# Fitting a minibinder to a Maricaulis WYL domain-containing protein

A phenylalanine on a strand near the N terminus marks this site on a WYL domain-containing protein from Maricaulis sp. Beside it lies a helical surface bearing aromatic, small and acidic side chains.

Target sequence: MAVFFEMTPNEAILLLRFEGKISRKEILATAECASDYIRFTRRHFAIIDASLQTITADDHDTAVYWYGGLSQLPAGCRIAYVPPIASAPSRAKLISRAAADNGHRLLVYECINEATEWIRFEYDRAETIAAE

Starting binder sequence: MSPDEQIKELEKELEELMEENEKSGDKDDDDYSEQLDHVKKKLEEVKSMPDDKKKYKILEIRYDVMFLQLVKKNQ

Predicted starting complex, target first:
């Protein structure tokens, strides 16, 4: 099991990759690191690849972890989430709701390529608006 | 701070984590020990990278180390 911190090559947008079972203390550490990364780089975007994660939390614990983690991020983040293949659609809805409640926009994708394309589109759009 | 100085600082931080992990006597945390070894390999690999890639890889490793520090602290 592991959490890997990566970034998109040109944009330096945070890519978090989860593999296997992720403990509560690892989830808490991840949230702190992600918040620090986003504040440091000032890139309010993230890609979360959980496709290889083994889910051990029930819906209640899932909501608690995601609310806690998302509340630490600067408001206005755009987040692309790739859920584990075996995860229920209701779990993705809980996660999207937690993001919206904390001022973020989280969209769910079936694969990392689609997730990455959306985040890059949103990043490029935000850069164009800032340049005006 | 230069990329080489940043690498040396991260090596010291990682060495401290490895020493703390051995002293803790927590033999059942194989995954934590494997992540420490993985980060150590990343630090060796970054030394031969071009300067532009070296900068981004060092940032990656910095957060790998911070993650492992936080996991240990929360025990």
């Amino acid at each position: 099991m592991a959490v890997f911190f990566e970034m998109t090559p040109n944009e330096a947008i945070l890519l978090l990759r989860f593999e296997g079972k992720i403990s509560r203390k690892e989830i808490l550490a991840t949230a702190e690191c992600a918040s620090d990364y986003i504040r440091f780089t000032r890139r309010h975007f993230a890609i979360i690849d959980a496709s290889l994660q083994t889910i051990t939390a029930d819906d209640h614990d899932t909501a608690v972890y995601w609310y806690g983690g998302l509340s630490q991020l600067p408001a206005g983040c755009r987040i692309a989430y790739v859920p584990p293949i075996a995860s229920a659609p209701s779990r993705a809805k809980l996660i999207s709701r937690a993001a919206a409640d904390n001022g973020h926009r989280l969209l769910v994708y079936e694969c990392i390529n689609e997730a990455t394309e959306w985040i890059r589109f949103e990043y490029d759009r935000a850069e164009t608006i800032a340049a005006e | 701070m230069s990329p080489d100085e940043q690498i040396k600082e991260l090596e010291k931080e990682l060495e401290e984590l490895m020493e703390e992990n051995e002293k803790s006597g927590d033999k059942d945390d194989d995954d934590y020990s494997e992540q420490l070894d993985h980060v150590k390999k990343k630090l060796e690999e970054v030394k031969s990278m071009p300067d532009d890639k070296k900068k981004y890889k060092i940032l990656e490793i910095r957060y790998d180390v911070m993650f492992l520090q936080l996991v240990k602290k929360n025990q």

Every structure and outcome here is a computed prediction, and none is a laboratory measurement. Each design changes the template, meaning the best binder so far. The binder faces the target mainly with helix 3, while helix 2 lies by the target's N terminus.

## The middle of helix 3

Binder Tyr63 lies against target Phe5, Cys33, Asp36 and Tyr37 and hydrogen-bonds to Asp36, while binder Asp64 grazes Val3 and Phe5. What do Y63M and D64I do?

Prediction: The effect is strongly negative. Met63 touches target Phe5, Leu14 and Tyr37 but leaves Cys33 and Asp36, and Ile64 only skims Phe5. Losing a ring that both packs and hydrogen-bonds is a likely cost, though either change could contribute.

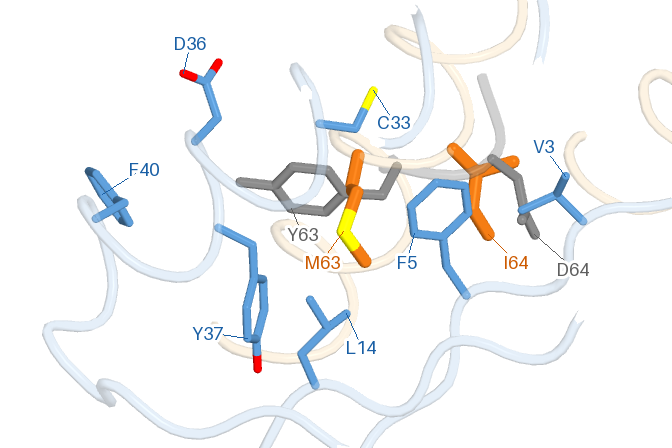
Y63M and D64I near target Phe5, Asp36 and Tyr37, with old side chains gray, new ones orange and target residues blue. In every panel, a dashed line is a polar contact in that particular model; some don't hold up in repeat predictions, and the text doesn't count them.

Binder Glu60 touches target Phe5 and Glu6, Tyr63 bonds to Asp36, and Phe67 covers Val3, Phe5, Glu26 and Ala29. What follows from E60R, Y63R and F67L?

Prediction: A large negative effect results, and the binder docks differently. Arg60 and Arg63 form salt bridges with target Glu32 and Asp36, respectively, and Leu67 moves to Tyr37 and Phe40. Charge pairing apparently cannot replace the aromatic fit.

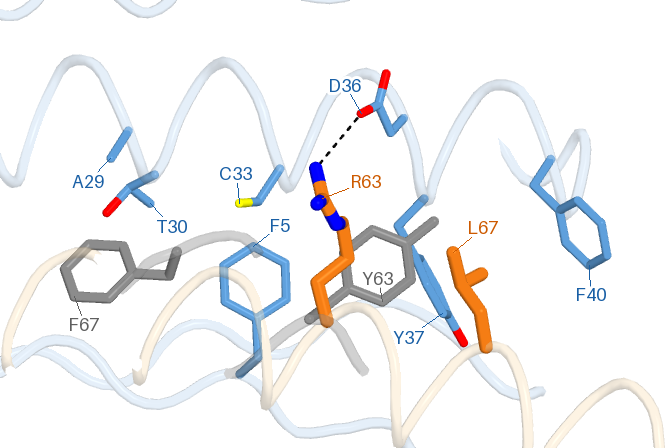
Y63R and F67L with target Phe5, Asp36, Tyr37 and Phe40.

Binder Tyr56 rests on target Met7, and Phe67 spans the target's strand and helix. How do Y56I and F67W fare?

Prediction: The effect is positive, and both changes enter the template. Ile56 stays on target Met7. Trp67 keeps the old contacts, adds Thr30 and Cys33, and hydrogen-bonds to Thr30. The larger indole, with its NH donor, plausibly fills this space better, though its share is not isolated. Binder Glu60 also gains a hydrogen bond to the target's Met7 backbone.

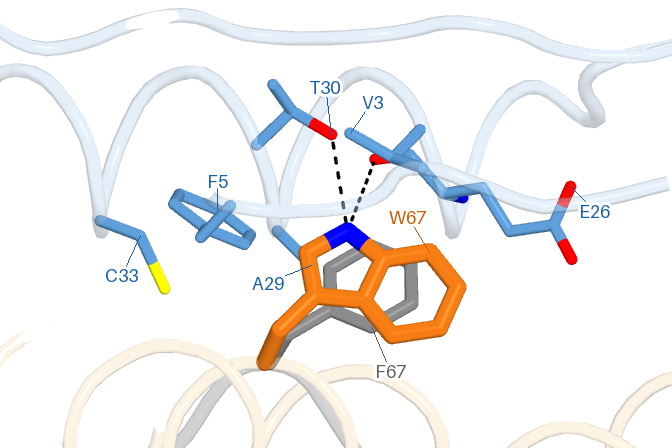
F67W among target Val3, Phe5, Glu26, Ala29, Thr30 and Cys33.

## Along the target's strand

Binder His38, on helix 2, touches target Phe4, and Asp64 now hydrogen-bonds to the Phe5 backbone. What about H38R and D64R?

Prediction: The effect is neutral, so the template stays. Arg38 only brushes target Phe4, while Arg64 leans on it and gives up the backbone bond. The new packing may offset what is lost.

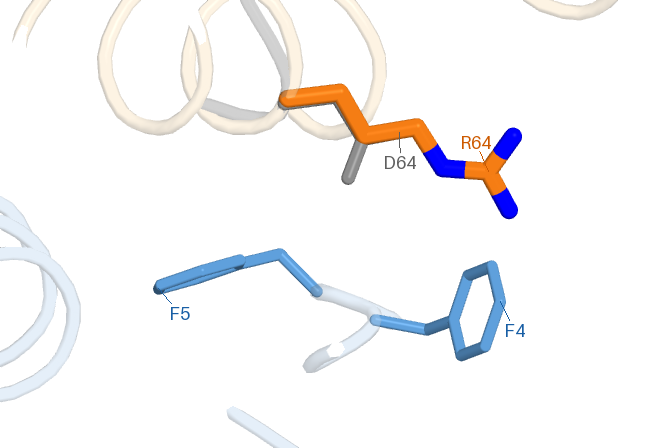
D64R beside target Phe4 and Phe5.

Binder Glu60 lies along target Glu6 and Met7 with its backbone bond, and Asn74 grazes Lys25. What comes of E60Y and N74G?

Prediction: The effect is negative, with a different binding mode. Tyr60 sits by target Ala29 and Cys33, bonding to Glu32, and Gly74 has no lasting contact. The ring may fit poorly beside the strand, and glycine may weaken the helix.

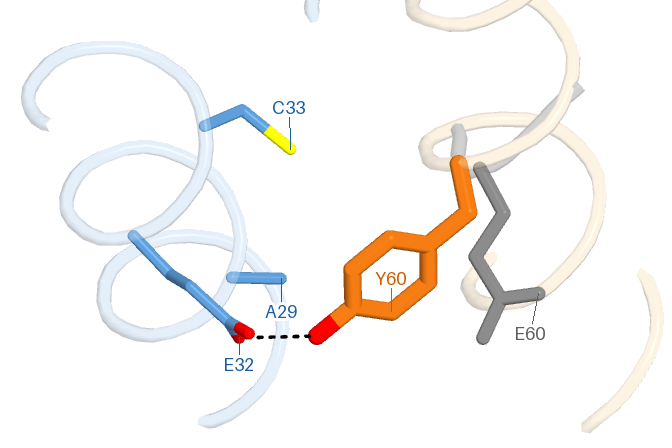
E60Y with target Ala29, Glu32 and Cys33, the old binder overlaid on the new pose.

Binder Asp31 touches target Met1, and Glu60 meets Glu6 and Met7. What happens with D31F and E60R?

Prediction: The effect is strongly negative, and the binder shifts. Phe31 finds no stable partner, Arg60 moves to target Cys33, and helix 2 loses contacts with Ala2 and Phe4. Both designs with Arg60 move the binder, suggesting that it suits the strand poorly.

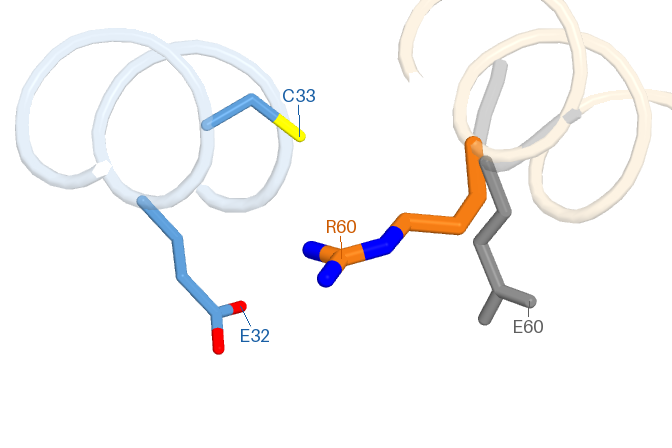
E60R near target Glu32 and Cys33, the old binder overlaid on the new pose.

Binder Asp30 and Tyr32, on helix 2, make no persistent target contact, and Asp64 bonds to the Phe5 backbone. What do D30Q, Y32L and D64N bring?

Prediction: Their effect is positive, and all three are carried forward. Asn64 keeps the bond and now also nestles against target Phe5. A neutral amide can donate and accept hydrogen bonds and is cheaper to bury than a carboxylate. Gln30 and Leu32 remain off the interface but could help through the binder's fold.

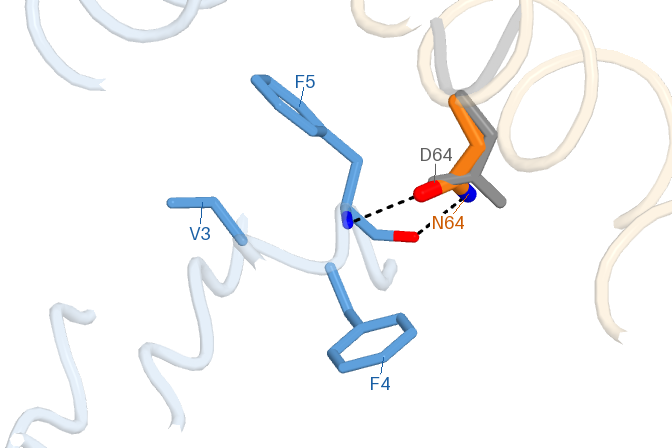
D64N beside target Val3, Phe4 and Phe5.

Binder Glu60 bonds to the target's Met7 backbone, and Tyr63 reaches Phe5, Cys33, Asp36 and Tyr37. How do the smaller residues of E60D and Y63H compare?

Prediction: The effect is negative. Asp60 retains the Met7 bond and adds one to target Tyr37. His63 bonds to Asp36 and the Tyr37 backbone but no longer packs against Cys33 or Asp36. Extra hydrogen bonds seem not to repay the reduced ring coverage.

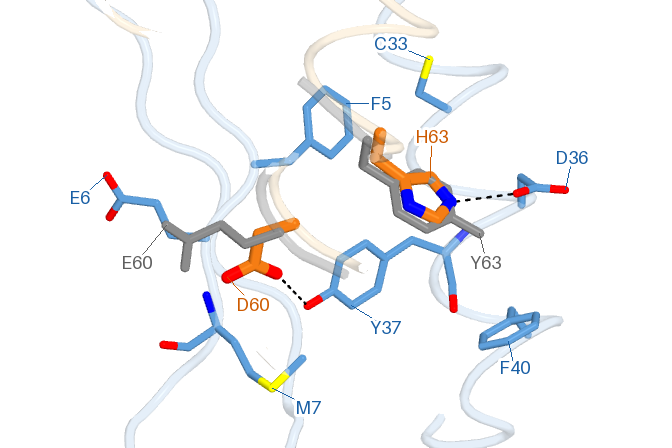
Y63H and E60D with target Phe5, Met7, Asp36 and Tyr37.

## From end to end of helix 3

Binder Ile56 and Glu60 both meet target Met7, while Asn74 skims Lys25. What results from I56L, E60A and N74Q?

Prediction: The effect is neutral, and nothing is adopted. Leu56 moves to target Pro9 and Ala12, Ala60 touches Met7 without a hydrogen bond, and Gln74 gains packing and a backbone hydrogen bond at Lys25. The Glu60 bond thus looks dispensable, at least in this company.

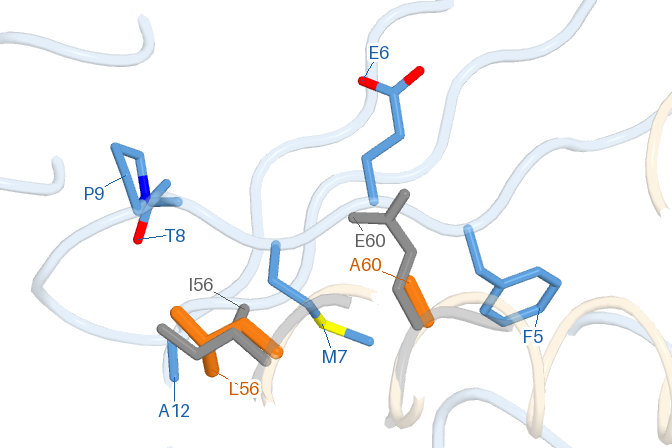
I56L and E60A near target Met7, Pro9 and Ala12.

Binder Glu60 lies along the target's strand, Trp67 bridges strand and helix with its Thr30 bond, and Asn74 is just within reach of Lys25. What do E60T, W67K and N74Y do?

Prediction: A negative effect comes with a rearranged complex. Thr60 loses regular contact, Lys67 pairs with target Asp36 and touches Phe40, and Tyr74 bonds to the Asn10 backbone. Removing the broad indole probably unseats the helix.

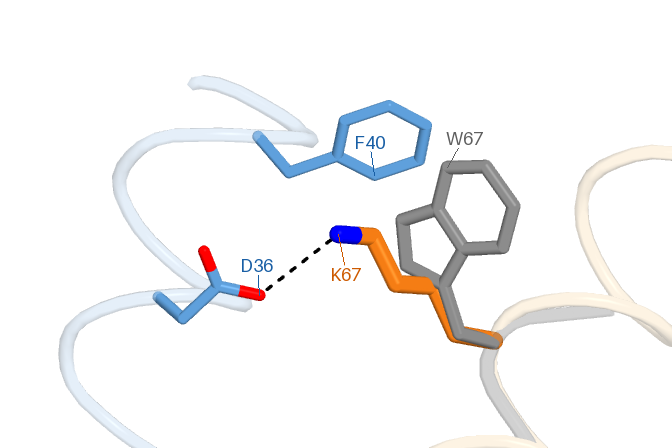
W67K with target Asp36 and Phe40, the old binder overlaid on the new pose.

## Around the rim

Binder Leu14, on helix 1, lies off the interface, while Gln35 touches target Ala2 and bonds to the Met1 backbone. What follows from L14H and Q35A?

Prediction: The effect is positive, and both join the template. His14 stays away from the target, and Ala35 just brushes Ala2 and Phe4. Binder Glu34 now meets target Met1, and binder Lys53 hydrogen-bonds to Asn10. A smaller residue at 35 may let the binder settle, but the contacts give no firm explanation.

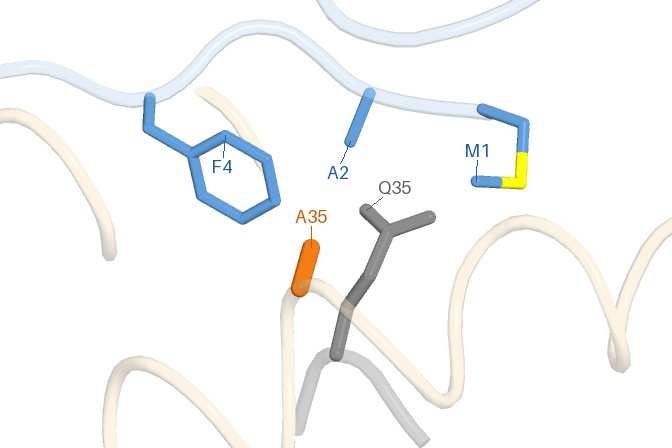
Q35A near target Met1, Ala2 and Phe4.

Binder Asn64 bonds to the target's Phe5 backbone, Val71 touches Glu26, and Gln75 grazes Lys25. How do N64V, V71R and Q75R fare?

Prediction: The effect is strongly negative, and the complex cannot be modelled reliably. No new contacts can therefore be read. Valine's side chain cannot hydrogen-bond, and arginines near target Lys25 might be repelled, but both explanations are conjecture.

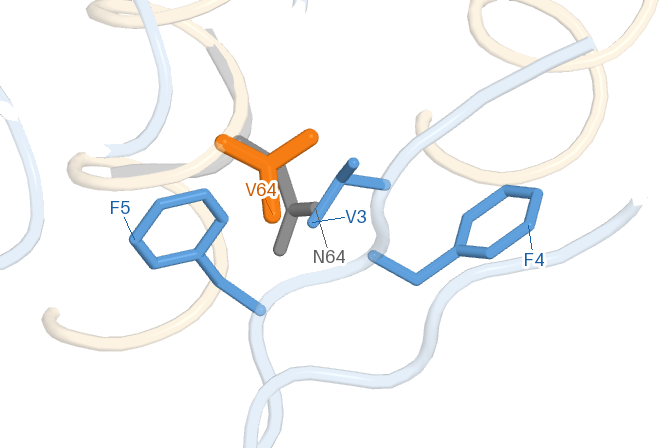
N64V by target Val3, Phe4 and Phe5, the variant overlaid on the earlier design's pose.

## Facing the target's helices

Binder Asp31 now only brushes target Met1, Leu59 rests on Tyr37 and Phe40, and Met66 covers Cys33 and Asp36. What about D31E, L59M and M66F?

Prediction: The negative effect is large. Glu31 packs against target Met1 and Met59 keeps both aromatic partners, but Phe66 loses Asp36, and the binder's Lys53 bond to Asn10 disappears. A rigid ring at 66 may fit less well than flexible methionine.

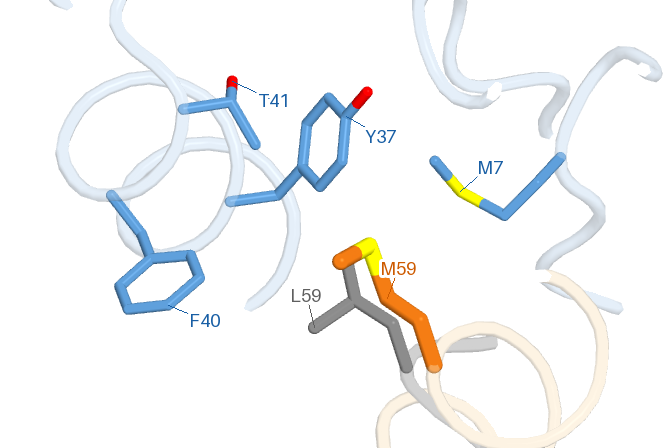
L59M with target Met7, Tyr37, Phe40 and Thr41.

Binder Val65 has no regular target partner, and Leu70 touches Ala29 and Glu32. What comes of V65I and L70V?

Prediction: The effect is neutral, leaving the template unchanged. Ile65 remains off the interface, while Val70 keeps both contacts and adds target Cys33. Either aliphatic side chain seems adequate at 70.

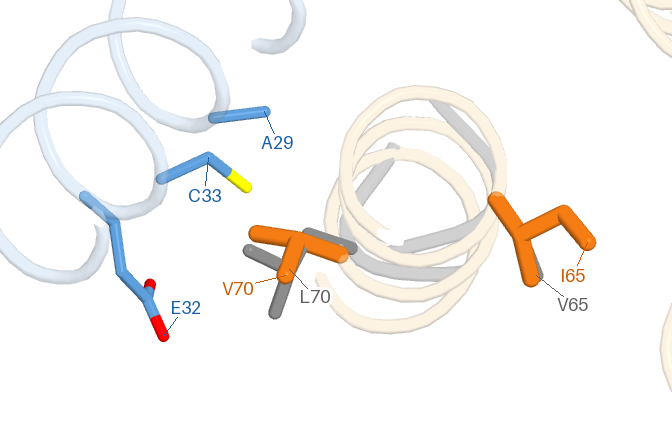
L70V and V65I near target Ala29, Glu32 and Cys33.

Binder Glu60 bonds to the target's Met7 backbone, Tyr63 to Asp36, and Leu70 lies by Ala29 and Glu32. What do E60P, Y63W and L70V produce?

Prediction: They have a negative effect. Pro60 loses the Met7 bond, while Trp63 keeps the Asp36 bond, reaches target Phe40 and bonds to the Cys33 backbone. Val70 again adds Cys33, but contacts from binder Lys53, Ile56 and Met66 are lost. Since L70V was tolerated before, helix distortion by proline or crowding by tryptophan is the likelier cause.

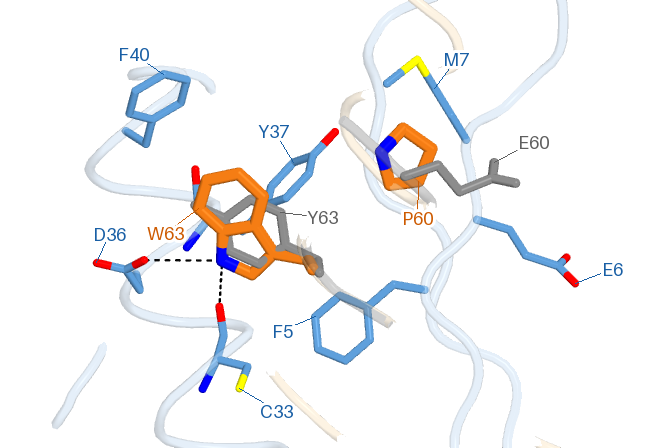
Y63W and E60P with target Phe5, Met7, Cys33, Asp36 and Phe40.

Binder Glu20, on helix 1, is clear of the target, and Leu59 meets Tyr37 and Phe40. What happens with E20A and L59M?

Prediction: The effect is neutral, and neither is kept. Ala20 stays clear, and Met59 turns to target Met7. Methionine appears acceptable here, which points toward M66F or D31E for the earlier loss involving L59M.

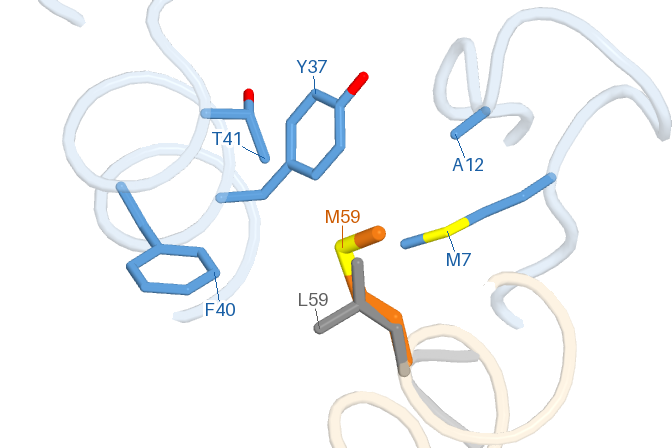
L59M among target Met7, Ala12, Tyr37 and Phe40.

Binder Lys53 hydrogen-bonds to target Asn10, and Glu60 to the Met7 backbone. What do K53L and E60I do?

Prediction: The effect is strongly negative. Leu53 loses contact, and Ile60 touches target Phe5, Glu6, Met7 and Tyr37 without a hydrogen bond. Binder Glu34, Ile56 and Met66 also shed contacts. Losing both polar links, or wedging a branched residue beside the strand, may be responsible.

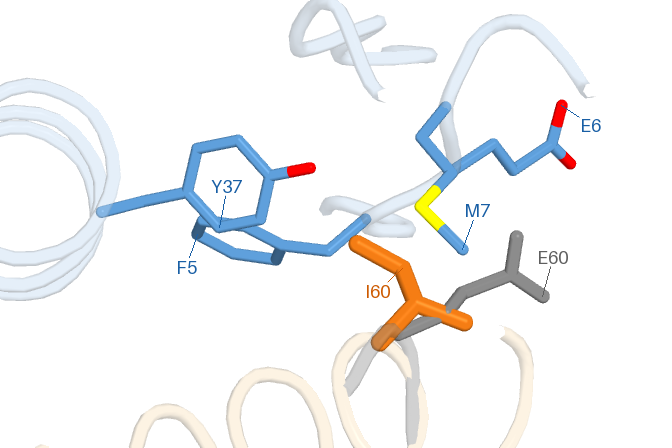
E60I with target Phe5, Glu6, Met7 and Tyr37.

## The whole interface

The best design carries L14H, D30Q, Y32L, Q35A, Y56I, D64N and F67W. It is predicted to be far better than the start, with a confidently modelled interface.

Final binder sequence: MSPDEQIKELEKEHEELMEENEKSGDKDDQDLSEALDHVKKKLEEVKSMPDDKKKIKILEIRYNVMWLQLVKKNQ

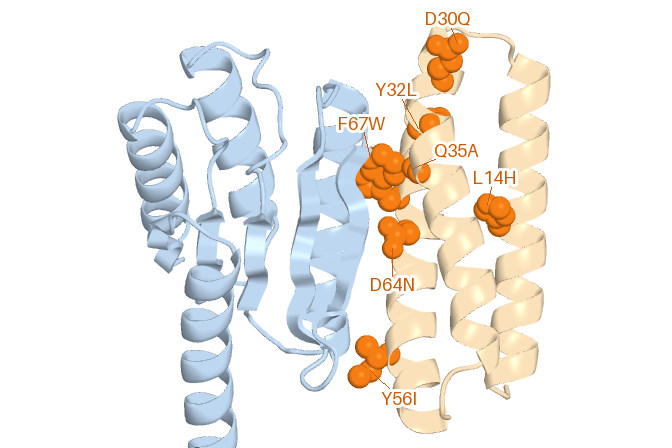
The final complex, with the target pale blue, the binder pale orange and side chains that differ from the start as orange spheres.

The predictions favor two aromatic anchors on binder helix 3, both touching target Phe5 and Cys33: Tyr63, bonded to Asp36, and Trp67, bonded to Thr30. Along the target's strand they favor polar partners, with binder Asn64 at the Phe5 backbone, Glu60 at the Met7 backbone and Lys53 at nearby Asn10, although alanine can be tolerated at 60. Aliphatic side chains at binder positions 56, 59, 66, 70 and 71 complete the packing, and a small residue suits 35.

Because changes came in groups, the warnings are inferences. The predictions argue against replacing either anchor, placing bulky, branched or proline residues at 60, using valine or isoleucine at 64, and chasing the target's acidic residues with salt bridges at the expense of aromatic packing.